# Shaping a nanobody against an HPr family protein

The target, a PTS HPr component family protein from Bacillota: MKTQIKLQDIDGAKEFVRAAVKCDFDIDVYYNRIALDAKSVLGILSLDPRHPITVDFDGENAGLNEVLEKYAI

The starting binder, a 126-residue nanobody (VHH): EVQLVESGGGLVQPGGSLRLSCAASGRPLSLYISAWYRQAPGKGRELVAGISRYGLIYYADSVKGRFTISRDNAKNTLYLQMNSLRPEDTAVYYCAAIEVIGGPTRRNRGRLHPYWGQGTLVTVSS

In silico complex, binder last:
């Protein structure tokens, strides 16, 4: 699954990482030609939260889906 | 290539305050994620606070409200103001300048590459 989101601020970024850590599958974040681990808090903090990111994963998790819908663009 | 030297550690009573400094040379700190980590005896190194290149600030839950991270670009120096210190804050504190390296694929993901200072000891004890 691939979807675009915009995390908006530090709180959005932290919410996303918390949801990602609870998933039993890998979650990739693509930003400006760099692929990052969604489960790494400092990796996600390295991004400009106002810039869209692409979230790519193969799996299903209700908590993750809620966060993706909240920040969907 | 960036070099980091911490200072300001010492012995302090519970409830006291300390201000840690991290002087950087070779490269501007503003090019990196700037962070403080700490390592208590027998424990792993843990992230305490960080400032992103975009000015976003993170605090670990255990220090939120008591510690303040700041960066002075003119002096190329990172600070950690530590208030209301507790015995569990006892640790060696490390300054880190962190860059993302690597490529755009799952097999060559972006990775955090930290440059470390030598550490400064903070002891909180009666």

The site on the target had two neighbouring parts. A largely hydrophobic helical face, built around Val41, Leu42, Leu45 and Ser46, was bordered by Ile10, Lys14 and the loop from Leu47 to Pro49. Beside it ran a strand edge from Ile34 to Asp37, with the acidic Asp26 and Asp28 nearby. The nanobody's first two binding loops, CDR1 and CDR2, lay over the helical face and its border, while CDR3 reached the strand edge.

Residues are numbered sequentially along each chain, not by an antibody scheme. All structures and binding outcomes described here were computed, and none was measured in an experiment.

## The strand edge and the helical face

The first variant carried V100L in CDR3, where the valine lightly brushed target Ile34, Leu36 and Ser46. Predicted binding was essentially unchanged, so the starting design remained the running best. Leucine settled more firmly against target Ile34 and Leu36, but binder Pro104 lost its packing against target Arg33, and binder Arg109 its hydrogen bond to the backbone of target Ile27. Gains and losses may have cancelled.

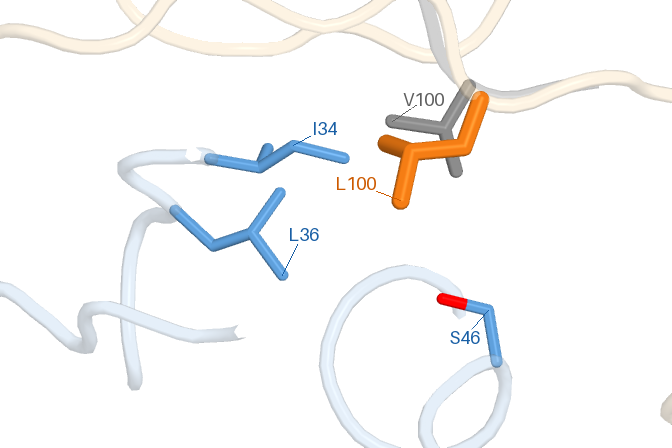
V100L beside target Ile34, Leu36 and Ser46, with the old side chain in gray, the new one in orange and target residues in blue. These views use one predicted model apiece and draw its polar contacts as dashes; the text goes by what most predictions agree on, which may be fewer bonds.

The next variant combined L56G, R109F and G110I. Binder Leu56 had rested on target Pro49, Arg109 had formed salt bridges with target Asp28 and Asp37, and Gly110 had shared a backbone hydrogen bond with target Ala35. The calculation disfavored the combination. It yielded no reliable pose, so no new contacts could be read. Lost packing, lost charge pairing and crowding at the strand edge were all possible causes.

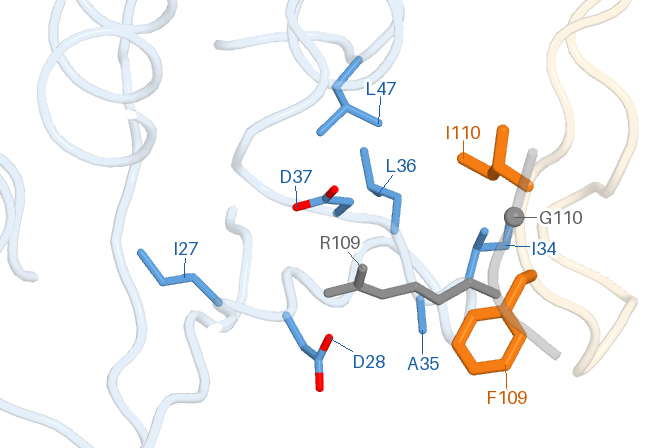
R109F and G110I near target Ile27, Asp28 and the strand from Ile34 to Asp37.

In CDR2, Y58L replaced a tyrosine that lay against target Val41 and Leu45. This variant was a better predicted binder and became the running best. Leucine kept those contacts and added one with target Lys14. A compact aliphatic side chain probably fitted better than the aromatic ring between the hydrophobic residues and the lysine, whose long stem is itself nonpolar.

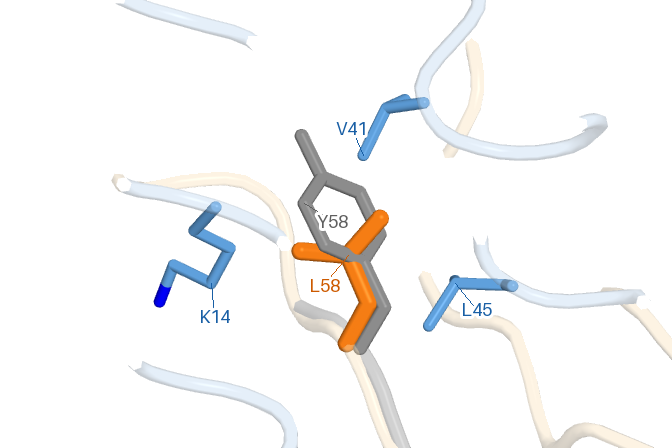
Y58L among target Lys14, Val41 and Leu45.

## The acidic patch

R109W exchanged the CDR3 arginine that paired with target Asp28 and Asp37, hydrogen-bonded to the Ile27 backbone and leaned on Ala35. The result was a poorer predicted binder. Tryptophan covered target Asp26, Asp28, Ala35 and Asp37 and hydrogen-bonded to Asp28, while binder Ser52 lost its packing against target Leu45. The broad neutral ring apparently did not repay the loss of the salt bridges in this setting.

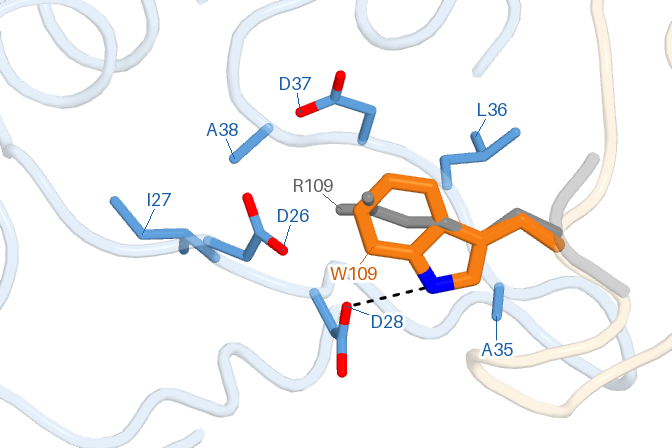
R109W against target Asp26, Asp28, Ala35 and Asp37.

R109W was then tried together with I33L and P104Q. Binder Ile33 had sat against target Leu42 and Ser46, Pro104 had skimmed target Tyr30 and Arg33 to Ala35, and Arg109 had held its salt bridges. The calculation favored this variant, and all three mutations were carried forward.

Binder Leu33 now met target Leu42 and Leu45, Gln104 grazed target Arg33, and Trp109 spread over the acidic patch and target Leu36. Elsewhere, binder Arg106 gained a salt bridge to target Asp58, and binder Leu47 eased away from target Leu42. Because R109W alone had been disfavored, the gain probably depended on one or both of its companions.

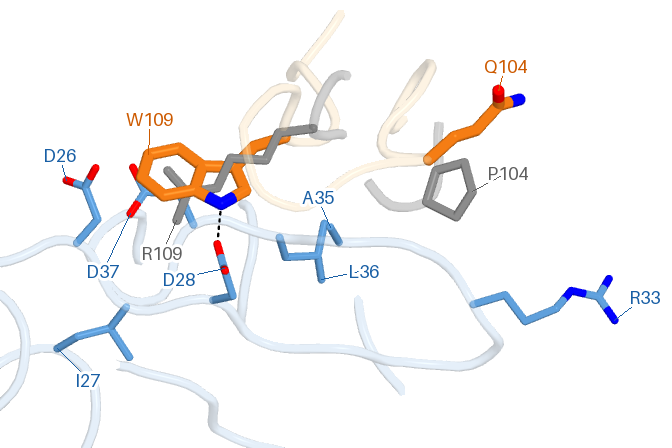
R109W and P104Q with target Asp26, Asp28, Arg33 and Ala35 to Asp37.

## The rim of the helical face

L56I altered only the branching of a CDR2 side chain nestled among target Asp9, Ile10, Leu45 and Pro49. It made a poorer predicted binder, and leucine stayed. Isoleucine kept the hydrophobic partners but no longer reached target Asp9, and binder Val100 lost its packing against target Leu36. Side-chain shape seemed to matter here, since hydrophobicity had hardly changed.

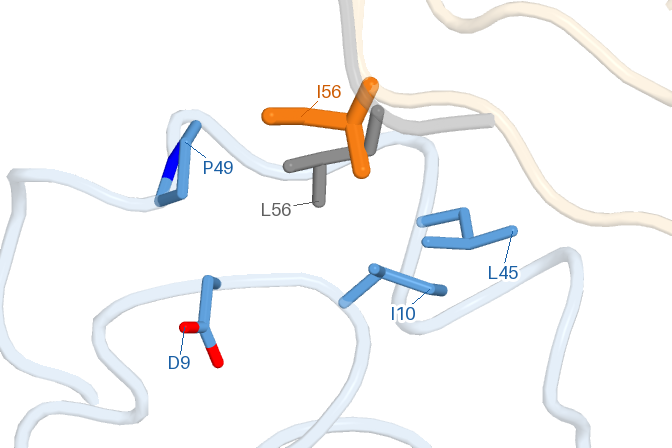
L56I among target Asp9, Ile10, Leu45 and Pro49.

## CDR3 along the strand

G103F placed a large ring on a glycine whose backbone was hydrogen-bonded to that of target Ala35. The mutation was disfavored by the calculation. That bond disappeared, and phenylalanine made only glancing contact with target Arg33. Binder Gln104 gained a backbone bond to target Arg33 and contacts with Tyr30 and Arg33, evidently without making up the loss. Glycine may have allowed a close approach to the strand that a bulky residue could not.

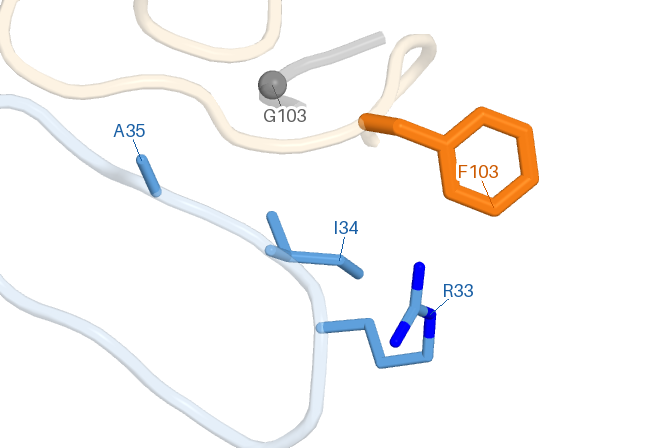
G103F beside target Arg33, Ile34 and Ala35.

G102I, Q104E and W109R came as a set. Binder Gly102 and Gln104 had been in faint contact with target Ile34 and Arg33 respectively, while Trp109 had covered the acidic patch. This was a far poorer predicted binder.

Binder Glu104 formed a salt bridge with target Arg33, Arg109 paired again with target Asp28 and Asp37, and binder Leu47 returned to target Leu42. However, binder Leu56 lost target Asp9 and Ile10, and Val100 lost target Leu36. Exposed salt bridges compete with water and may have been worth less than that packing, though no single mutation could be blamed.

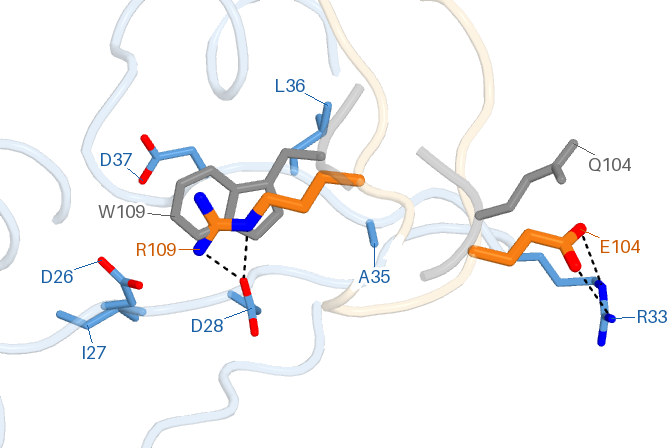
W109R and Q104E with target Asp28, Arg33 and Asp37.

Another variant joined G55D, V100L and G110A. Binder Gly55 had no lasting contact with the target, Val100 lay on target Leu36, and Gly110 made its backbone bond to target Ala35. Favored by the calculation, the set became the running best. Leu100 reached target Ser46 as well as Leu36, Ala110 preserved the backbone bond, and Asp55 found no steady partner. Extra packing or stiffer loops after the glycine replacements might have helped, but V100L alone had been neutral in the starting design.

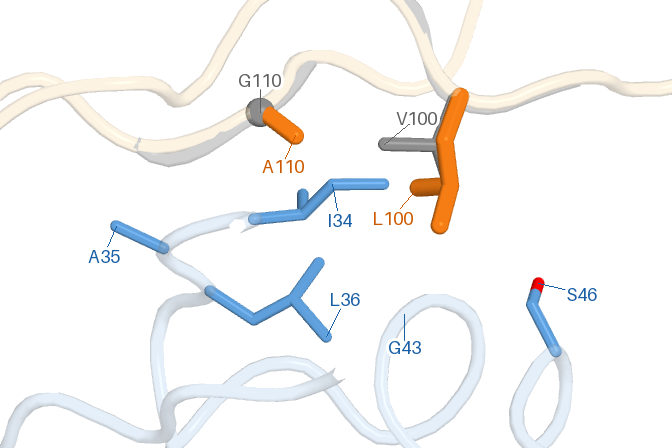
V100L and G110A near target Ala35, Leu36 and Ser46.

## The helical face and the flanks of CDR3

I57T, L58D and W109R involved both parts of the site. Binder Ile57 had just reached target Ile10, Leu58 had fitted against target Lys14, Val41 and Leu45, and Trp109 had lain across the acidic patch. The calculation strongly disfavored the variant.

Thr57 stayed marginal, and Arg109 recovered its salt bridges and its bond to target Ile27. Binder Asp58 paired with target Lys14 but gave up Val41, while binder Leu33 lost target Leu45. Placing a carboxylate against a hydrophobic surface was a plausible cost.

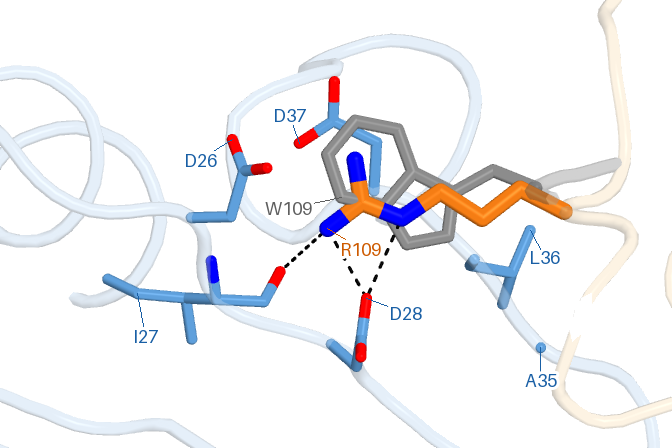
W109R with target Ile27, Asp28 and Ala35 to Asp37.

I101V shortened a CDR3 residue that made no persistent contact with the target. The variant was neither a better nor a poorer predicted binder to any clear degree, and isoleucine was retained. Valine also stayed clear of the target, which probably explained the indifference.

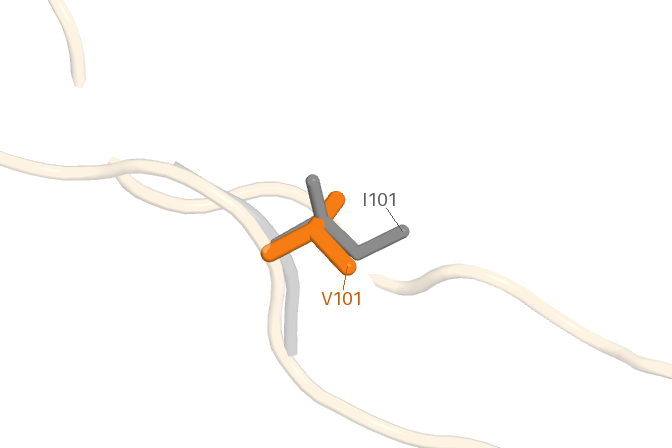
I101V, with no target residue close enough to be drawn.

L33A, S52I and Y54R were introduced together. Binder Leu33 had contacted target Leu42, Leu45 and Ser46, Ser52 had grazed target Leu45, and Tyr54 had lain along target Leu47, Asp48 and Pro49. A poorer predicted binder resulted, and it adopted a different pose. Ile52 pressed against target Leu45 and Ser46, but Ala33 kept only slight contacts and Arg54 had no stable partner. Losing the leucine and the ring probably removed supports for the earlier orientation.

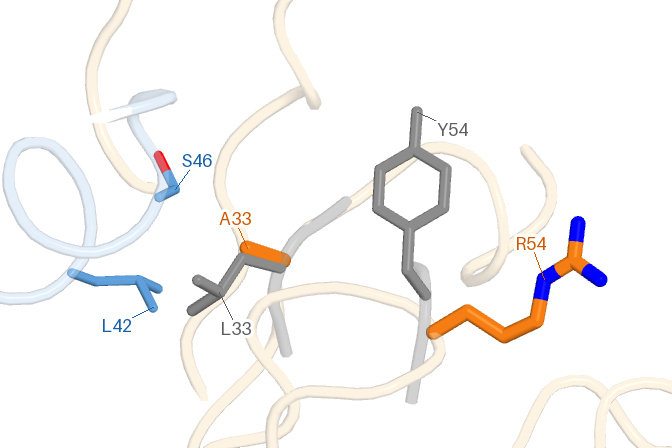
Y54R and L33A with target Leu42 and Ser46, the old binder laid onto the new pose.

R107G, W109R and P114Y all fell within CDR3. Binder Arg107 had hovered near target Asp28 and Asp58, Trp109 had occupied the acidic patch, and Pro114 had lacked any regular contact. This variant was a better predicted binder and took over as the running best.

Arg109 regained its salt bridges to target Asp28 and Asp37 and its bond to the Ile27 backbone. Gly107 had no steady contact, Tyr114 brushed target Leu42, and binder Leu100 lost its packing against target Leu36. Restored charge pairing may have contributed, in keeping with the lone R109W result. Yet W109R had also appeared in two strongly disfavored variants, so the accompanying mutations mattered.

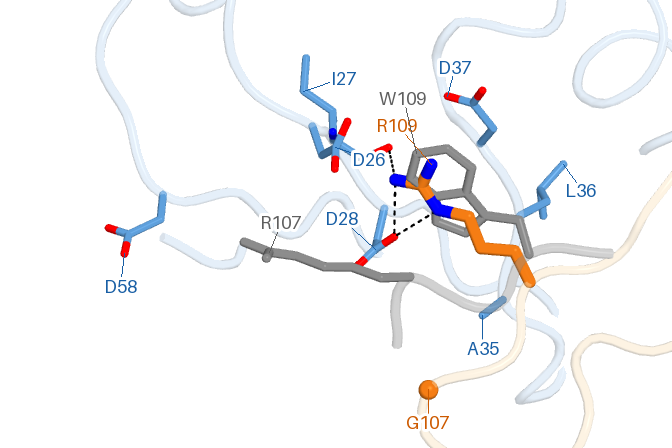
W109R and R107G near target Ile27, Asp28, Asp37 and Asp58.

## CDR2 and the strand contacts

I57T and L58D were next combined with A110G. As before, binder Ile57 skimmed target Ile10, Leu58 sat against target Lys14, Val41 and Leu45, and Ala110 bonded to the backbone of target Ala35. The outcome was a far poorer predicted binder.

Thr57 and Gly110 kept their predecessors' contacts, whereas binder Asp58 paired with target Lys14 and abandoned Val41 and Leu45. Binder Leu56 lost target Asp9, Leu100 traded target Ser46 for Ile34, and binder Leu33 gained target Ser46. Both aspartate variants suggested that a salt bridge could not replace hydrophobic packing here, although L58D was never separated from I57T.

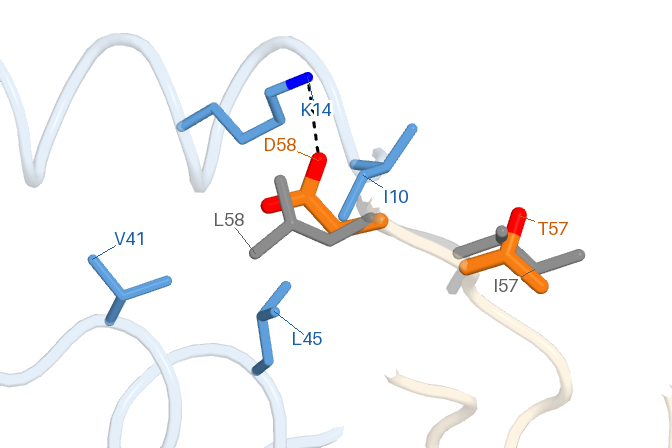
L58D and I57T among target Ile10, Lys14, Val41 and Leu45.

Y54T, L56Y and A110V followed. Binder Tyr54 had lined the target loop from Leu47 to Pro49, Leu56 had touched target Asp9, Ile10, Leu45 and Pro49, and Ala110 had held the backbone of target Ala35. The set was heavily disfavored by the calculation, and the nanobody could not be placed with confidence. A lost ring at position 54 or crowding at 56 or 110 might have been responsible, but there were no dependable contacts to judge from.

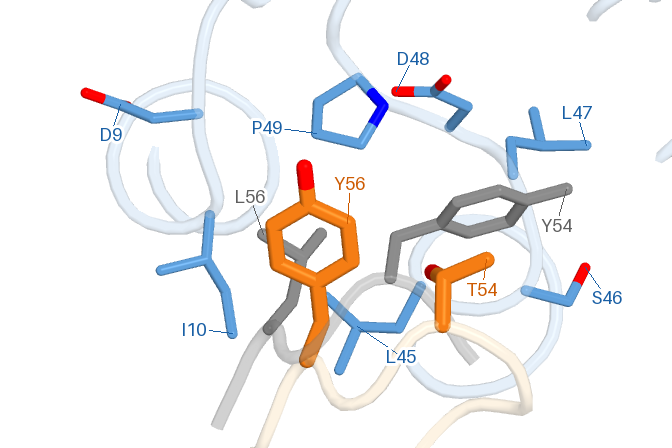
L56Y and Y54T with target Asp9, Ile10 and Leu45 to Pro49.

Y54P, L56I and G103R changed the same CDR2 pair around target Pro49, along with the glycine bonded to target Ala35. This too was a far poorer predicted binder, with no trustworthy pose. L56I and a different replacement of Gly103 had each been disfavored alone, and proline could have distorted CDR2, so several penalties may have accumulated.

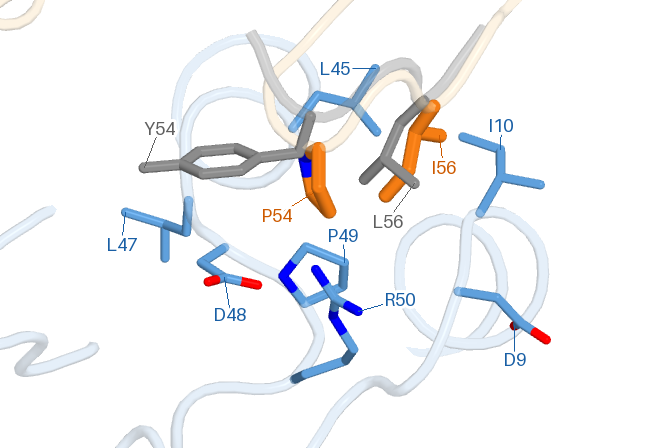
L56I and Y54P near target Asp9, Ile10, Leu45 and Leu47 to Arg50, the variant laid onto the earlier design's pose.

Y54S, N108L and R109V replaced the tyrosine on the target's Leu47 to Pro49 loop, an asparagine that just reached target Ala35, and the arginine paired with target Asp28 and Asp37. The calculation disfavored the variant by a wide margin, leaving the running best unchanged. Its binding geometry was uncertain. Serine lacks the ring and valine the charge, so the hold on both parts of the site may have weakened at once.

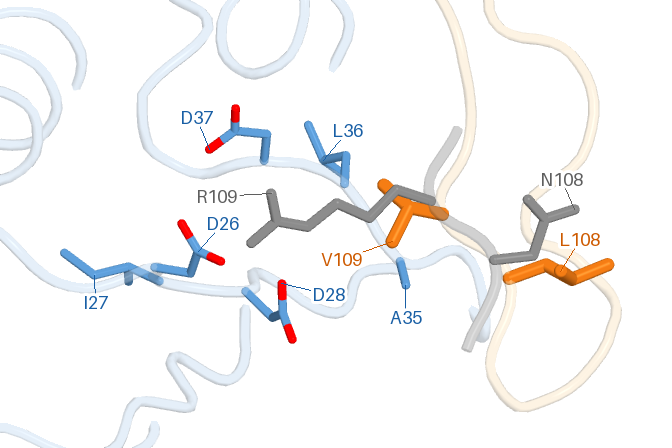
R109V and N108L near target Asp26 to Asp28 and Ala35 to Asp37.

## The interface as a whole

The best design overall: EVQLVESGGGLVQPGGSLRLSCAASGRPLSLYLSAWYRQAPGKGRELVAGISRYDLILYADSVKGRFTISRDNAKNTLYLQMNSLRPEDTAVYYCAAIELIGGQTRGNRARLHYYWGQGTLVTVSS

This design carried I33L, G55D, Y58L, V100L, P104Q, R107G, G110A and P114Y, with position 109 back at its original arginine. It was a far better predicted binder than the starting nanobody, and its interface was modelled with confidence.

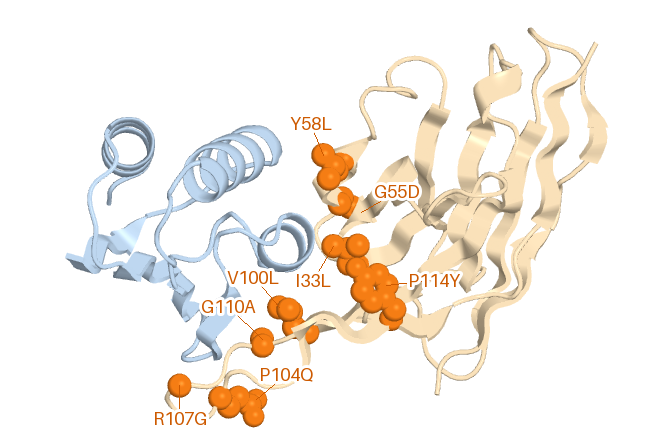
The final complex, with the target in pale blue, the binder in pale orange and the side chains that differ from the start as orange spheres.

On the target's helical face, the predictions favored medium-sized hydrophobic side chains. Binder Leu33, Leu56 and Leu58 surrounded target Leu45, while binder Leu112 and Leu100 met target Leu42 and Ser46 respectively. Single mutations supported leucine over tyrosine at 58 and over isoleucine at 56. Binder Tyr54 supplied a flat ring for the adjoining target loop, and every variant lacking it was disfavored, though each carried other mutations.

At the strand edge, the favored arrangement used small residues, binder Gly103 and Ala110, to make backbone hydrogen bonds with target Ala35. Binder Arg109 matched the charge of target Asp28 and Asp37, and tryptophan was a workable substitute only alongside other changes. Binder Lys64 remained near the like charge of target Lys14, a possible repulsion that was never tested.

The predictions argued against bulk at binder position 103 and, less directly, against aspartate at 58, alanine at 33 and branched side chains at 110. They also tended to disfavor new salt bridges that came at the expense of hydrophobic packing.